# Side-chain substitutions in a minibinder against a DUF3168 protein

The target is a bacterial DUF3168 domain-containing protein.

Target sequence: MDIRAYIEEKTGLPTAEVAFPNEQKLPYVIILDNTGEDGDDYHAQLLSHELAVEFYAQRIDPRNEKKLEDIFKKQKWKVKKARTWIKSEGMFETIYETNFIEKR

Starting binder sequence: DKYDVVKKLMRRAREAARYYAEAAPELVEETEGKIRRLKRKLVESDDPEEDEEILEEIRRAVEKFEREAEKALEEYDRRTGRKSKR

In silico complex, binder last:
């Protein structure tokens, strides 16, 4: 599953892994996806994910947050949500964190 | 594999930020802002020596945050009478 592309498609928000290479107009999404493999040489069938989805917006944006949260609900990802005002950037950062296993 | 390193540093930083959020909210904000700027530079970089410098800068920012935020938490707990919120 290409998580970056899926989020971008379902929300319509610009989405990048790690960072955008240039300044990005608000609102946008950054993802950080730490993956690990489990199994043996003949049966490597599980991919673990530590996923952080970072949503940036100039104001609290319930409509776009709902789009993201609907994705997490459909995927059955249990997320921890935290919102922070970033004074230096003049924006809110809403971070969703989850762990899940992908079968291959 | 500079992105694997930054992803691990970001996980570490985020866990620390959650832990210290009540006691050190301004330090959390400053550190996250610095790391966002450094991540952008890392993505733009095509020079392995520059990459190493940026990754080390991110590591130092996380370590400094952890040390300073711990001091802030100890003072916060002493001032408010709280010991554990984790």
């Amino acid at each position: 599953m290409d998580i970056r592309a899926y989020i971008e498609e379902k929300t319509g928000l610009p989405t990048a892994e790690v960072a955008f290479p240039n300044e990005q107009k608000l609102p946008y999404v950054i993802i950080l996806d730490n993956t690990g493999e489990d199994g043996d040489d003949y049966h490597a069938q599980l991919l673990s994910h530590e996923l952080a989805v970072e949503f940036y917006a100039q104001r609290i944006d319930p409509r776009n947050e709902k789009k993201l949260e609907d994705i997490f609900k459909k995927q059955k990802w249990k997320v921890k949500k935290a919102r922070t005002w970033i004074k230096s950037e003049g924006m809110f950062e809403t971070i969703y964190e989850t762990n899940f296993i992908e079968k291959r | 594999d500079k992105y694997d390193v930054v992803k691990k540093l970001m996980r570490r930083a985020r866990e620390a930020a959650r832990y210290y959020a009540e006691a050190a909210p301004e330090l959390v904000e400053e550190t996250e802002g610095k790391i966002r700027r450094l991540k952008r530079k890392l993505v733009e970089s095509d020079d392995p020596e520059e990459d190493e410098e940026i990754l080390e800068e991110i590591r130092r920012a996380v370590e400094k945050f952890e040390r300073e935020a711990e001091k802030a938490l100890e003072e916060y707990d002493r001032r408010t009478g709280r010991k554990s919120k984790r």

All structures and binding effects described here are model predictions, so experiments might show something different.

## The rim of the interface

The first design, R37K/E44F, is disfavored by the calculation relative to the starting binder, which serves as the reference. Both positions lie on binder helix 2, where R37 only grazes target E89 and E44 rests against P21 in a target loop. The variant cannot be placed reliably on the target, and neither substitution can be blamed alone.

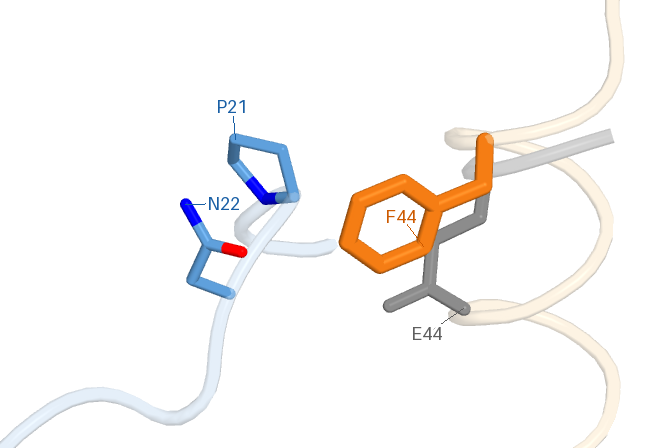
E44F beside target P21 and N22, with the old side chain in gray, the new one in orange and target residues in blue. These views use one predicted model apiece and draw its polar contacts as dashes; the text counts only contacts that most of the models share.

E29D, also on helix 2, is predicted to be harmless. The glutamate lies against target I86 and K87 and hydrogen-bonds to the backbone of K87 and S88. Aspartate, one carbon shorter, keeps only the bond to K87, which suggests that the extra reach matters little. With nothing gained, the reference keeps E29.

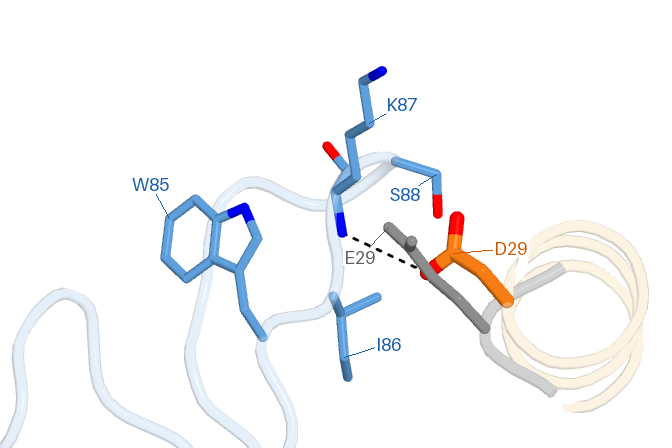
E29D with target W85, I86, K87 and S88.

## Helix 1 along the target's strands and V18

The calculation disfavors R18N. On binder helix 1, R18 forms a salt bridge with target E97, although it also sits near the positive charge of target K80. The asparagine variant has no dependable binding geometry, so the starting binder may need that bridge more than it suffers from the repulsion.

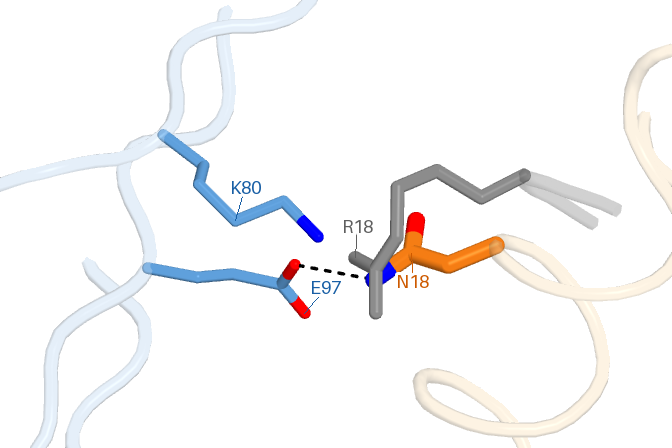
R18N near target K80 and E97.

Y3E is predicted to be harmful. The tyrosine, near the start of helix 1, leans on target V18, and with glutamate there the model finds no convincing arrangement of the complex. A carboxylate is probably a poor substitute for a ring beside a nonpolar valine.

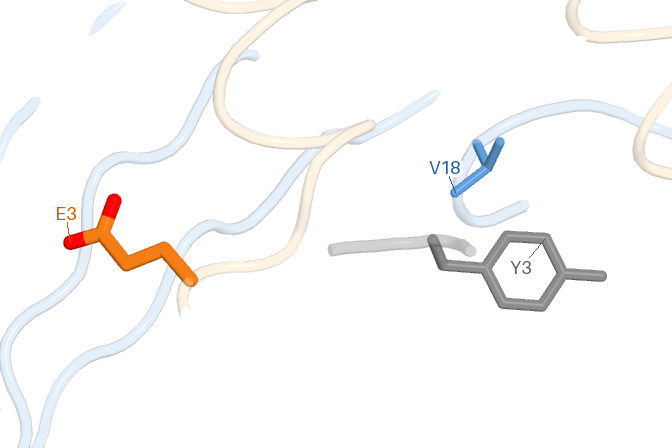
Y3E beside target V18, with the variant laid onto the reference's pose.

The pair Y3E/M10S is disfavored as well. It takes away both the ring beside target V18 and the helix 1 methionine that covers target L32, and the binder's placement is uncertain. Serine is small and polar for a leucine partner, but Y3E is already unfavorable alone, so the cost of M10S is unknown.

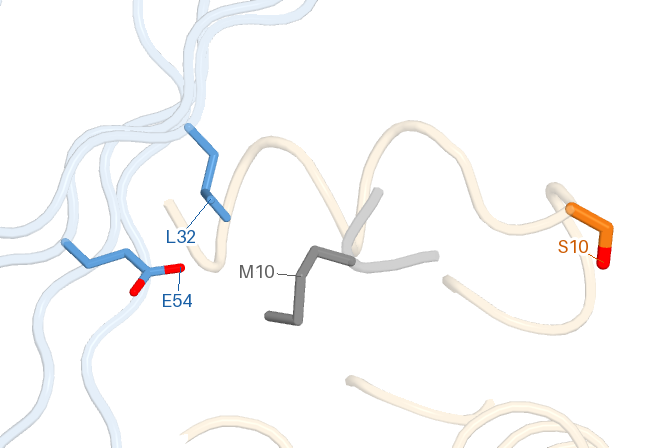
M10S near target L32 and E54, with the variant superimposed on the reference's pose.

With Y3I, the predicted effect is harmful. Isoleucine is nonpolar and might seem a natural replacement for the tyrosine against target V18, yet no reliable complex emerges. Hydrophobicity alone appears insufficient here, and the reach or flat shape of the ring may matter.

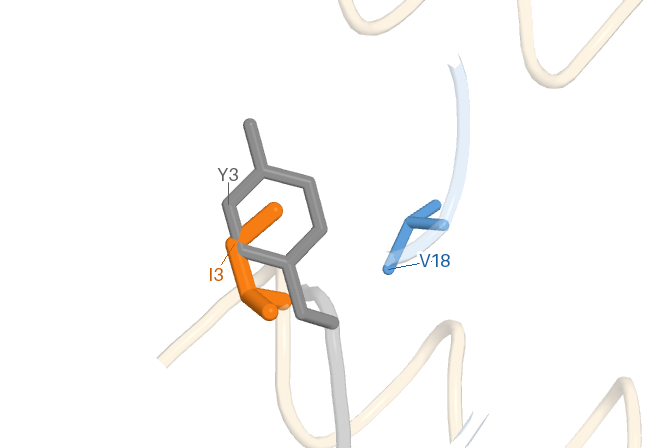
Y3I next to target V18.

R14Y/V43I, with a substitution on each helix, is disfavored by the calculation. Binder R14 bridges to target E54 and E97 and lies along I95, while binder V43 fits against the target loop at V18, A19 and P21. The variant's position is unresolved. Lost charge pairing or crowding of the loop could be responsible, and this design does not separate them.

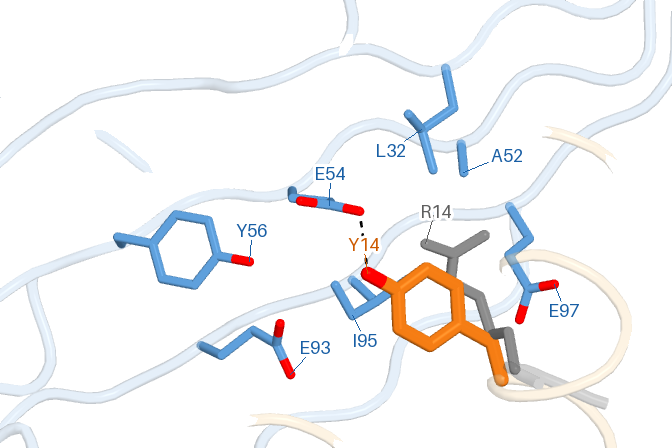
R14Y among target residues including E54, I95 and E97.

## The target's acidic patch and its surroundings

E32R is strongly favored by the calculation. On helix 2, the original glutamate sits close to another negative charge, target E93. Arginine turns that repulsion into a salt bridge and also touches target T84, so a better charge match is the likely explanation.

Other contacts shift too. Binder R14 gains target A52 but loses its bridge to E54, binder R36 gains a hydrogen bond to target Y28 but leaves I86, and binder E29 loses its bond to target S88. This design becomes the reference.

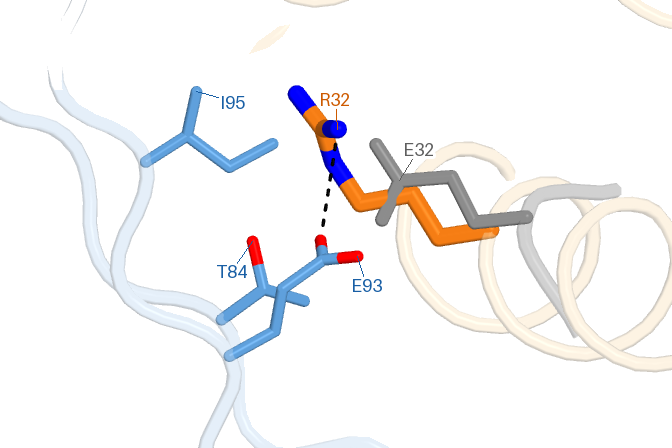
E32R with target T84, E93 and I95.

R40K is predicted to make little difference. On helix 2, the arginine touches target E23, whereas lysine touches neighboring N22; binder R32 also loses contact with target T84. Either long, positive side chain seems acceptable beside this loop, and R40 stays.

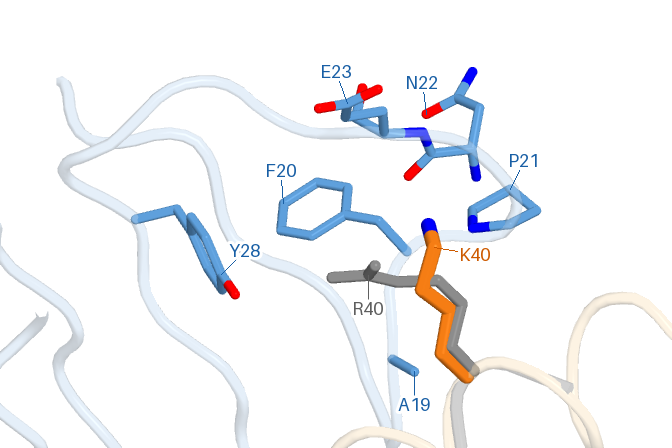
R40K beside target residues including P21, N22 and E23.

Back on helix 1, Y3F comes out as harmless in the calculation. Phenylalanine keeps the contact with target V18, although binder R11 packs less closely with target E50. Together with the glutamate and isoleucine results, this suggests that the ring matters more than its hydroxyl, though those were tested on the earlier reference. Y3 is retained.

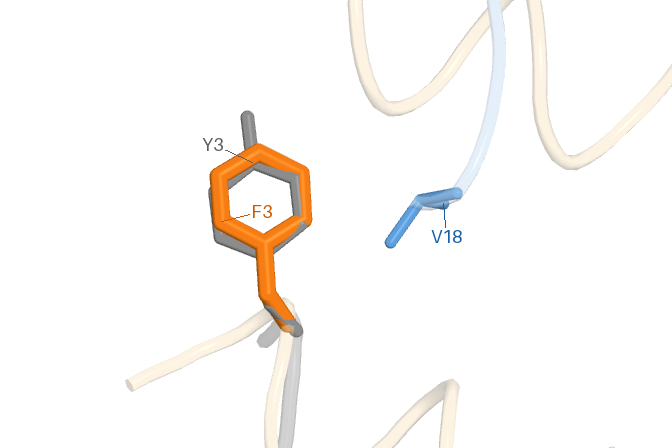
Y3F next to target V18.

R11K/R36F is predicted to be very helpful. On helix 1, K11 preserves the arginine's packing and salt bridge with target E50. On helix 2, R36 hydrogen-bonds to target Y28, bridges to E89 and lies against Y56 and M91. F36 gives up the polar links and settles against target Y56, M91 and E89. Meanwhile binder R32 gains a bridge to target E54 and contact with I86, binder K39 gains packing with target V18, and binder E29 loses packing with target K87.

A ring plausibly suits the tyrosine and methionine surface better than a charged group does, but neither substitution is tested alone, so the credit belongs to the pair. Both enter the reference.

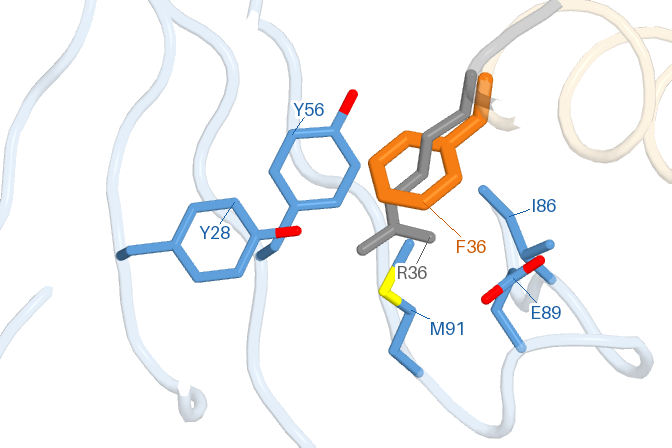
R36F among target Y28, Y56, I86, E89 and M91.

K39F is disfavored by the calculation. This helix 2 lysine touches target V18, hydrogen-bonds to its backbone and forms a salt bridge with target E54. Phenylalanine keeps only the packing. Among other shifts, binder R32 also loses its bridge to E54, and binder E29 its bond to target K87. The site appears to prefer a charged hydrogen-bond donor to a nonpolar ring.

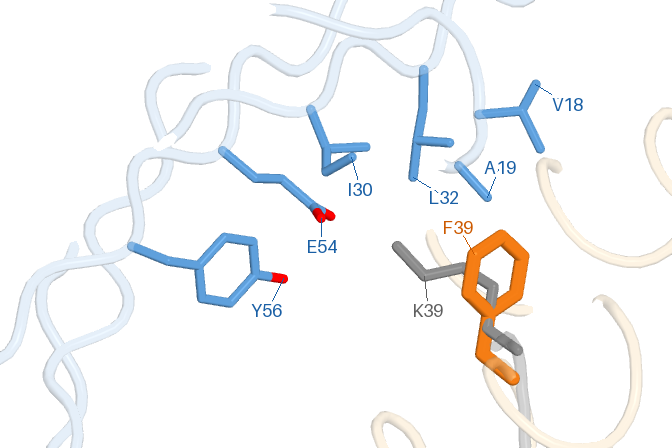
K39F near target V18, L32, E54 and Y56.

Applied to the current reference, R18N is predicted to be harmless. Asparagine replaces the salt bridge to target E97 with a hydrogen bond and removes the like charge beside target K80. The same substitution is unfavorable in the starting binder, so improved contacts elsewhere may now make the bridge dispensable. A result on one background need not transfer to another. The reference keeps R18.

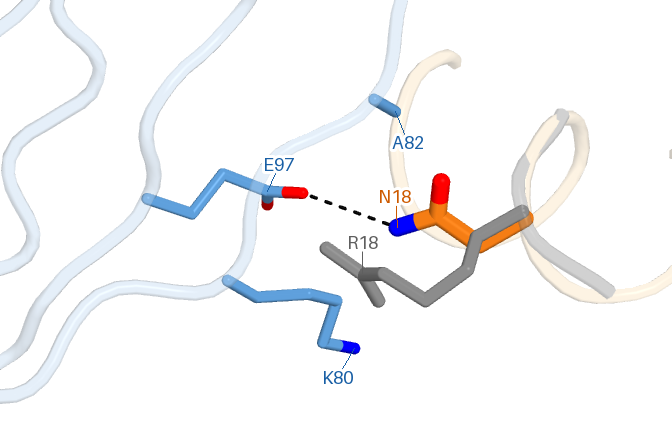
R18N with target K80, A82 and E97.

## The target loop around P21

The calculation favors E44A. Like the glutamate, alanine on helix 2 rests against target P21. Binder R40 now also lies against target P21 and N22, and binder F36 reaches target Y28. A small, uncharged side chain may let the loop sit more snugly, and alanine's preference for helices could contribute. E44A is carried into the reference.

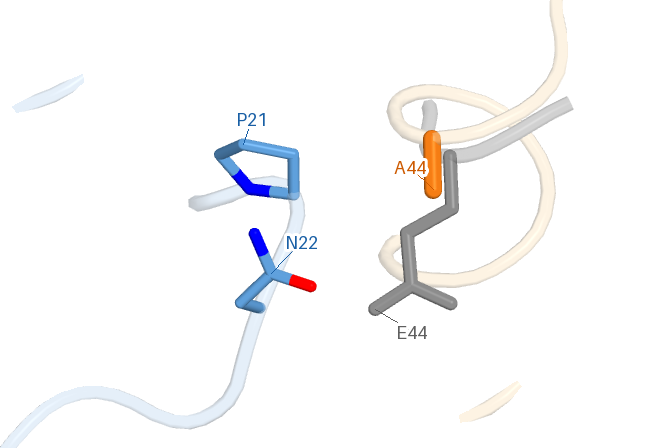
E44A beside target P21 and N22.

At the adjacent position, V43W is predicted to be very harmful. Valine meets target V18, A19 and P21, whereas the much larger tryptophan loses P21. Contacts change far along helix 2: binder F36 leaves target Y28, and binder E29 loses its backbone bond to target K87 while gaining contact with W85. This pattern suggests that the bulky ring displaces the helix.

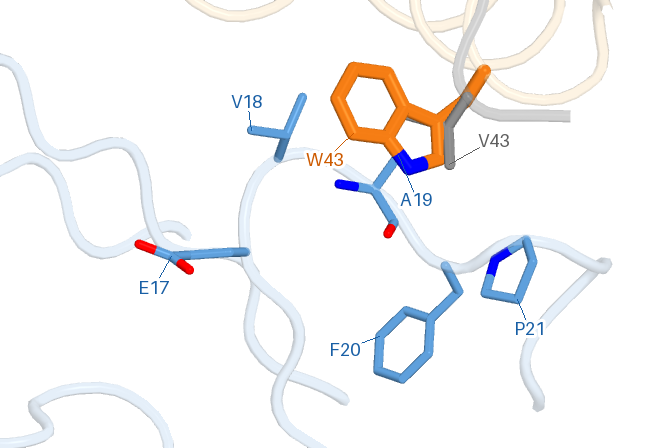
V43W with target E17 through P21.

## Contacts across the target's sheet

K7R, on helix 1, is neutral in the calculation. Lysine touches target V18 and D33 and hydrogen-bonds to the D33 backbone. Arginine gives up D33 for a salt bridge with target E17, keeping the V18 contact and the bond from its own backbone to target N34. The exchange seems even, and K7 stays.

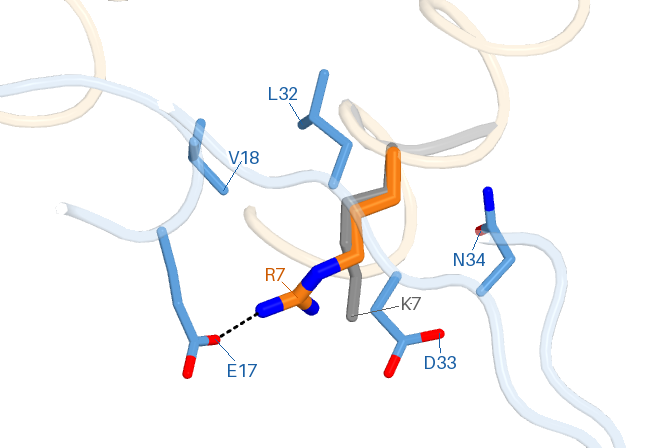
K7R near target E17, V18, D33 and N34.

K7V is also predicted to be harmless. Valine merely rests against target N34, without the lysine's hydrogen bonds. Those bonds evidently add little to predicted binding, a reminder that a visible contact need not be an important one. The reference is unchanged.

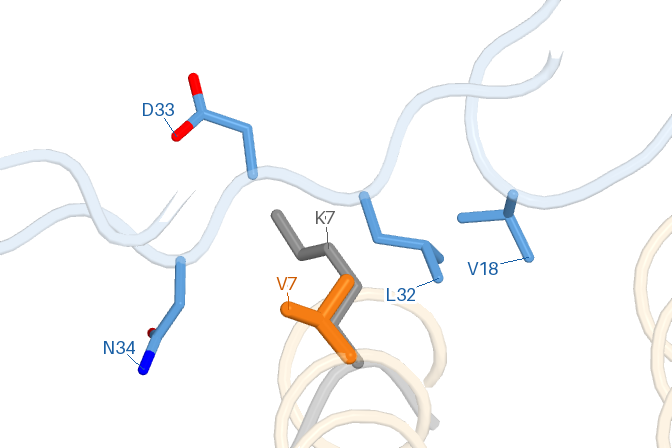
K7V with target V18, L32, D33 and N34.

On helix 2, K39W is strongly disfavored by the calculation. Tryptophan still hydrogen-bonds to the backbone of target V18 and lies against V18 and L32, but the salt bridge to target E54 is gone. Binder K7 loses its links to target V18 and N34, and binder E29 its bond to target K87. Both aromatic replacements of K39 remove charge and add bulk, and either change could explain the penalty.

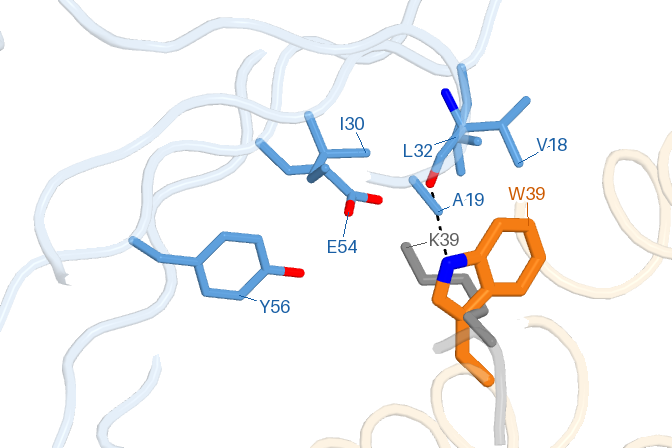
K39W among target V18, I30, L32, E54 and Y56.

R32A is predicted to be harmless. Alanine keeps the contact with target I86 but gives up the salt bridges to E54 and E93, so the contacts alone would suggest a loss. One inference is that the large benefit of E32R comes mostly from removing the glutamate. Alternatively, the substitutions adopted since then may make the bridges redundant. R32 stays.

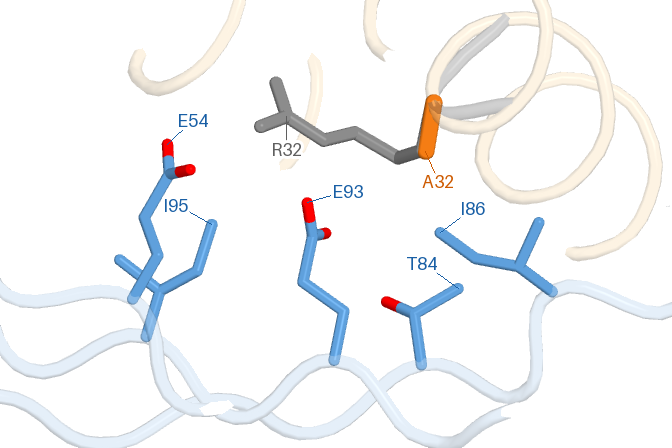
R32A near target E54, I86 and E93.

## The whole interface

The best design carries R11K/E32R/R36F/E44A. It is strongly favored over the starting binder by the calculation, and its interface is modelled with confidence.

Final binder sequence: DKYDVVKKLMKRAREAARYYAEAAPELVEETRGKIFRLKRKLVASDDPEEDEEILEEIRRAVEKFEREAEKALEEYDRRTGRKSKR

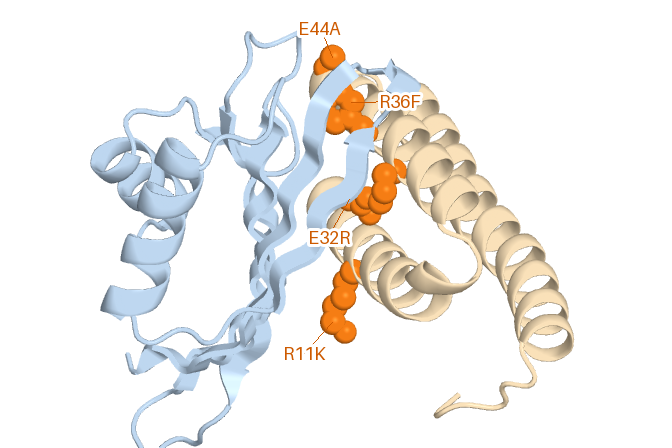
The whole final complex, with the target in pale blue, the binder in pale orange and side chains that differ from the start as orange spheres.

The predictions favor a binder that meets this target's acidic strands with positive or neutral side chains. The clearest lesson is to avoid a negative charge at binder position 32, opposite target E93; arginine works there, and so does alanine in the best design. Lysine is preferred at binder position 39, where it links target E54 to the V18 backbone. On helix 1, binder K11 pairs with target E50, and binder R14 and R18 with target E97, although the need for R18 depends on the background.

For packing, the predictions favor small side chains against the target's P21 loop, with valine at binder position 43 and alanine at 44. Phenylalanine at 36, against target Y56 and M91, is favored in combination with K11. A ring at binder position 3 and methionine at 10 are prudent to keep, though Y3 makes no clear contact in the final model and M10 is never changed alone. Binder position 7 is permissive, and positions 29 and 40 accept conservative substitutions. The large side chains to avoid are phenylalanine or tryptophan at 39 and tryptophan at 43.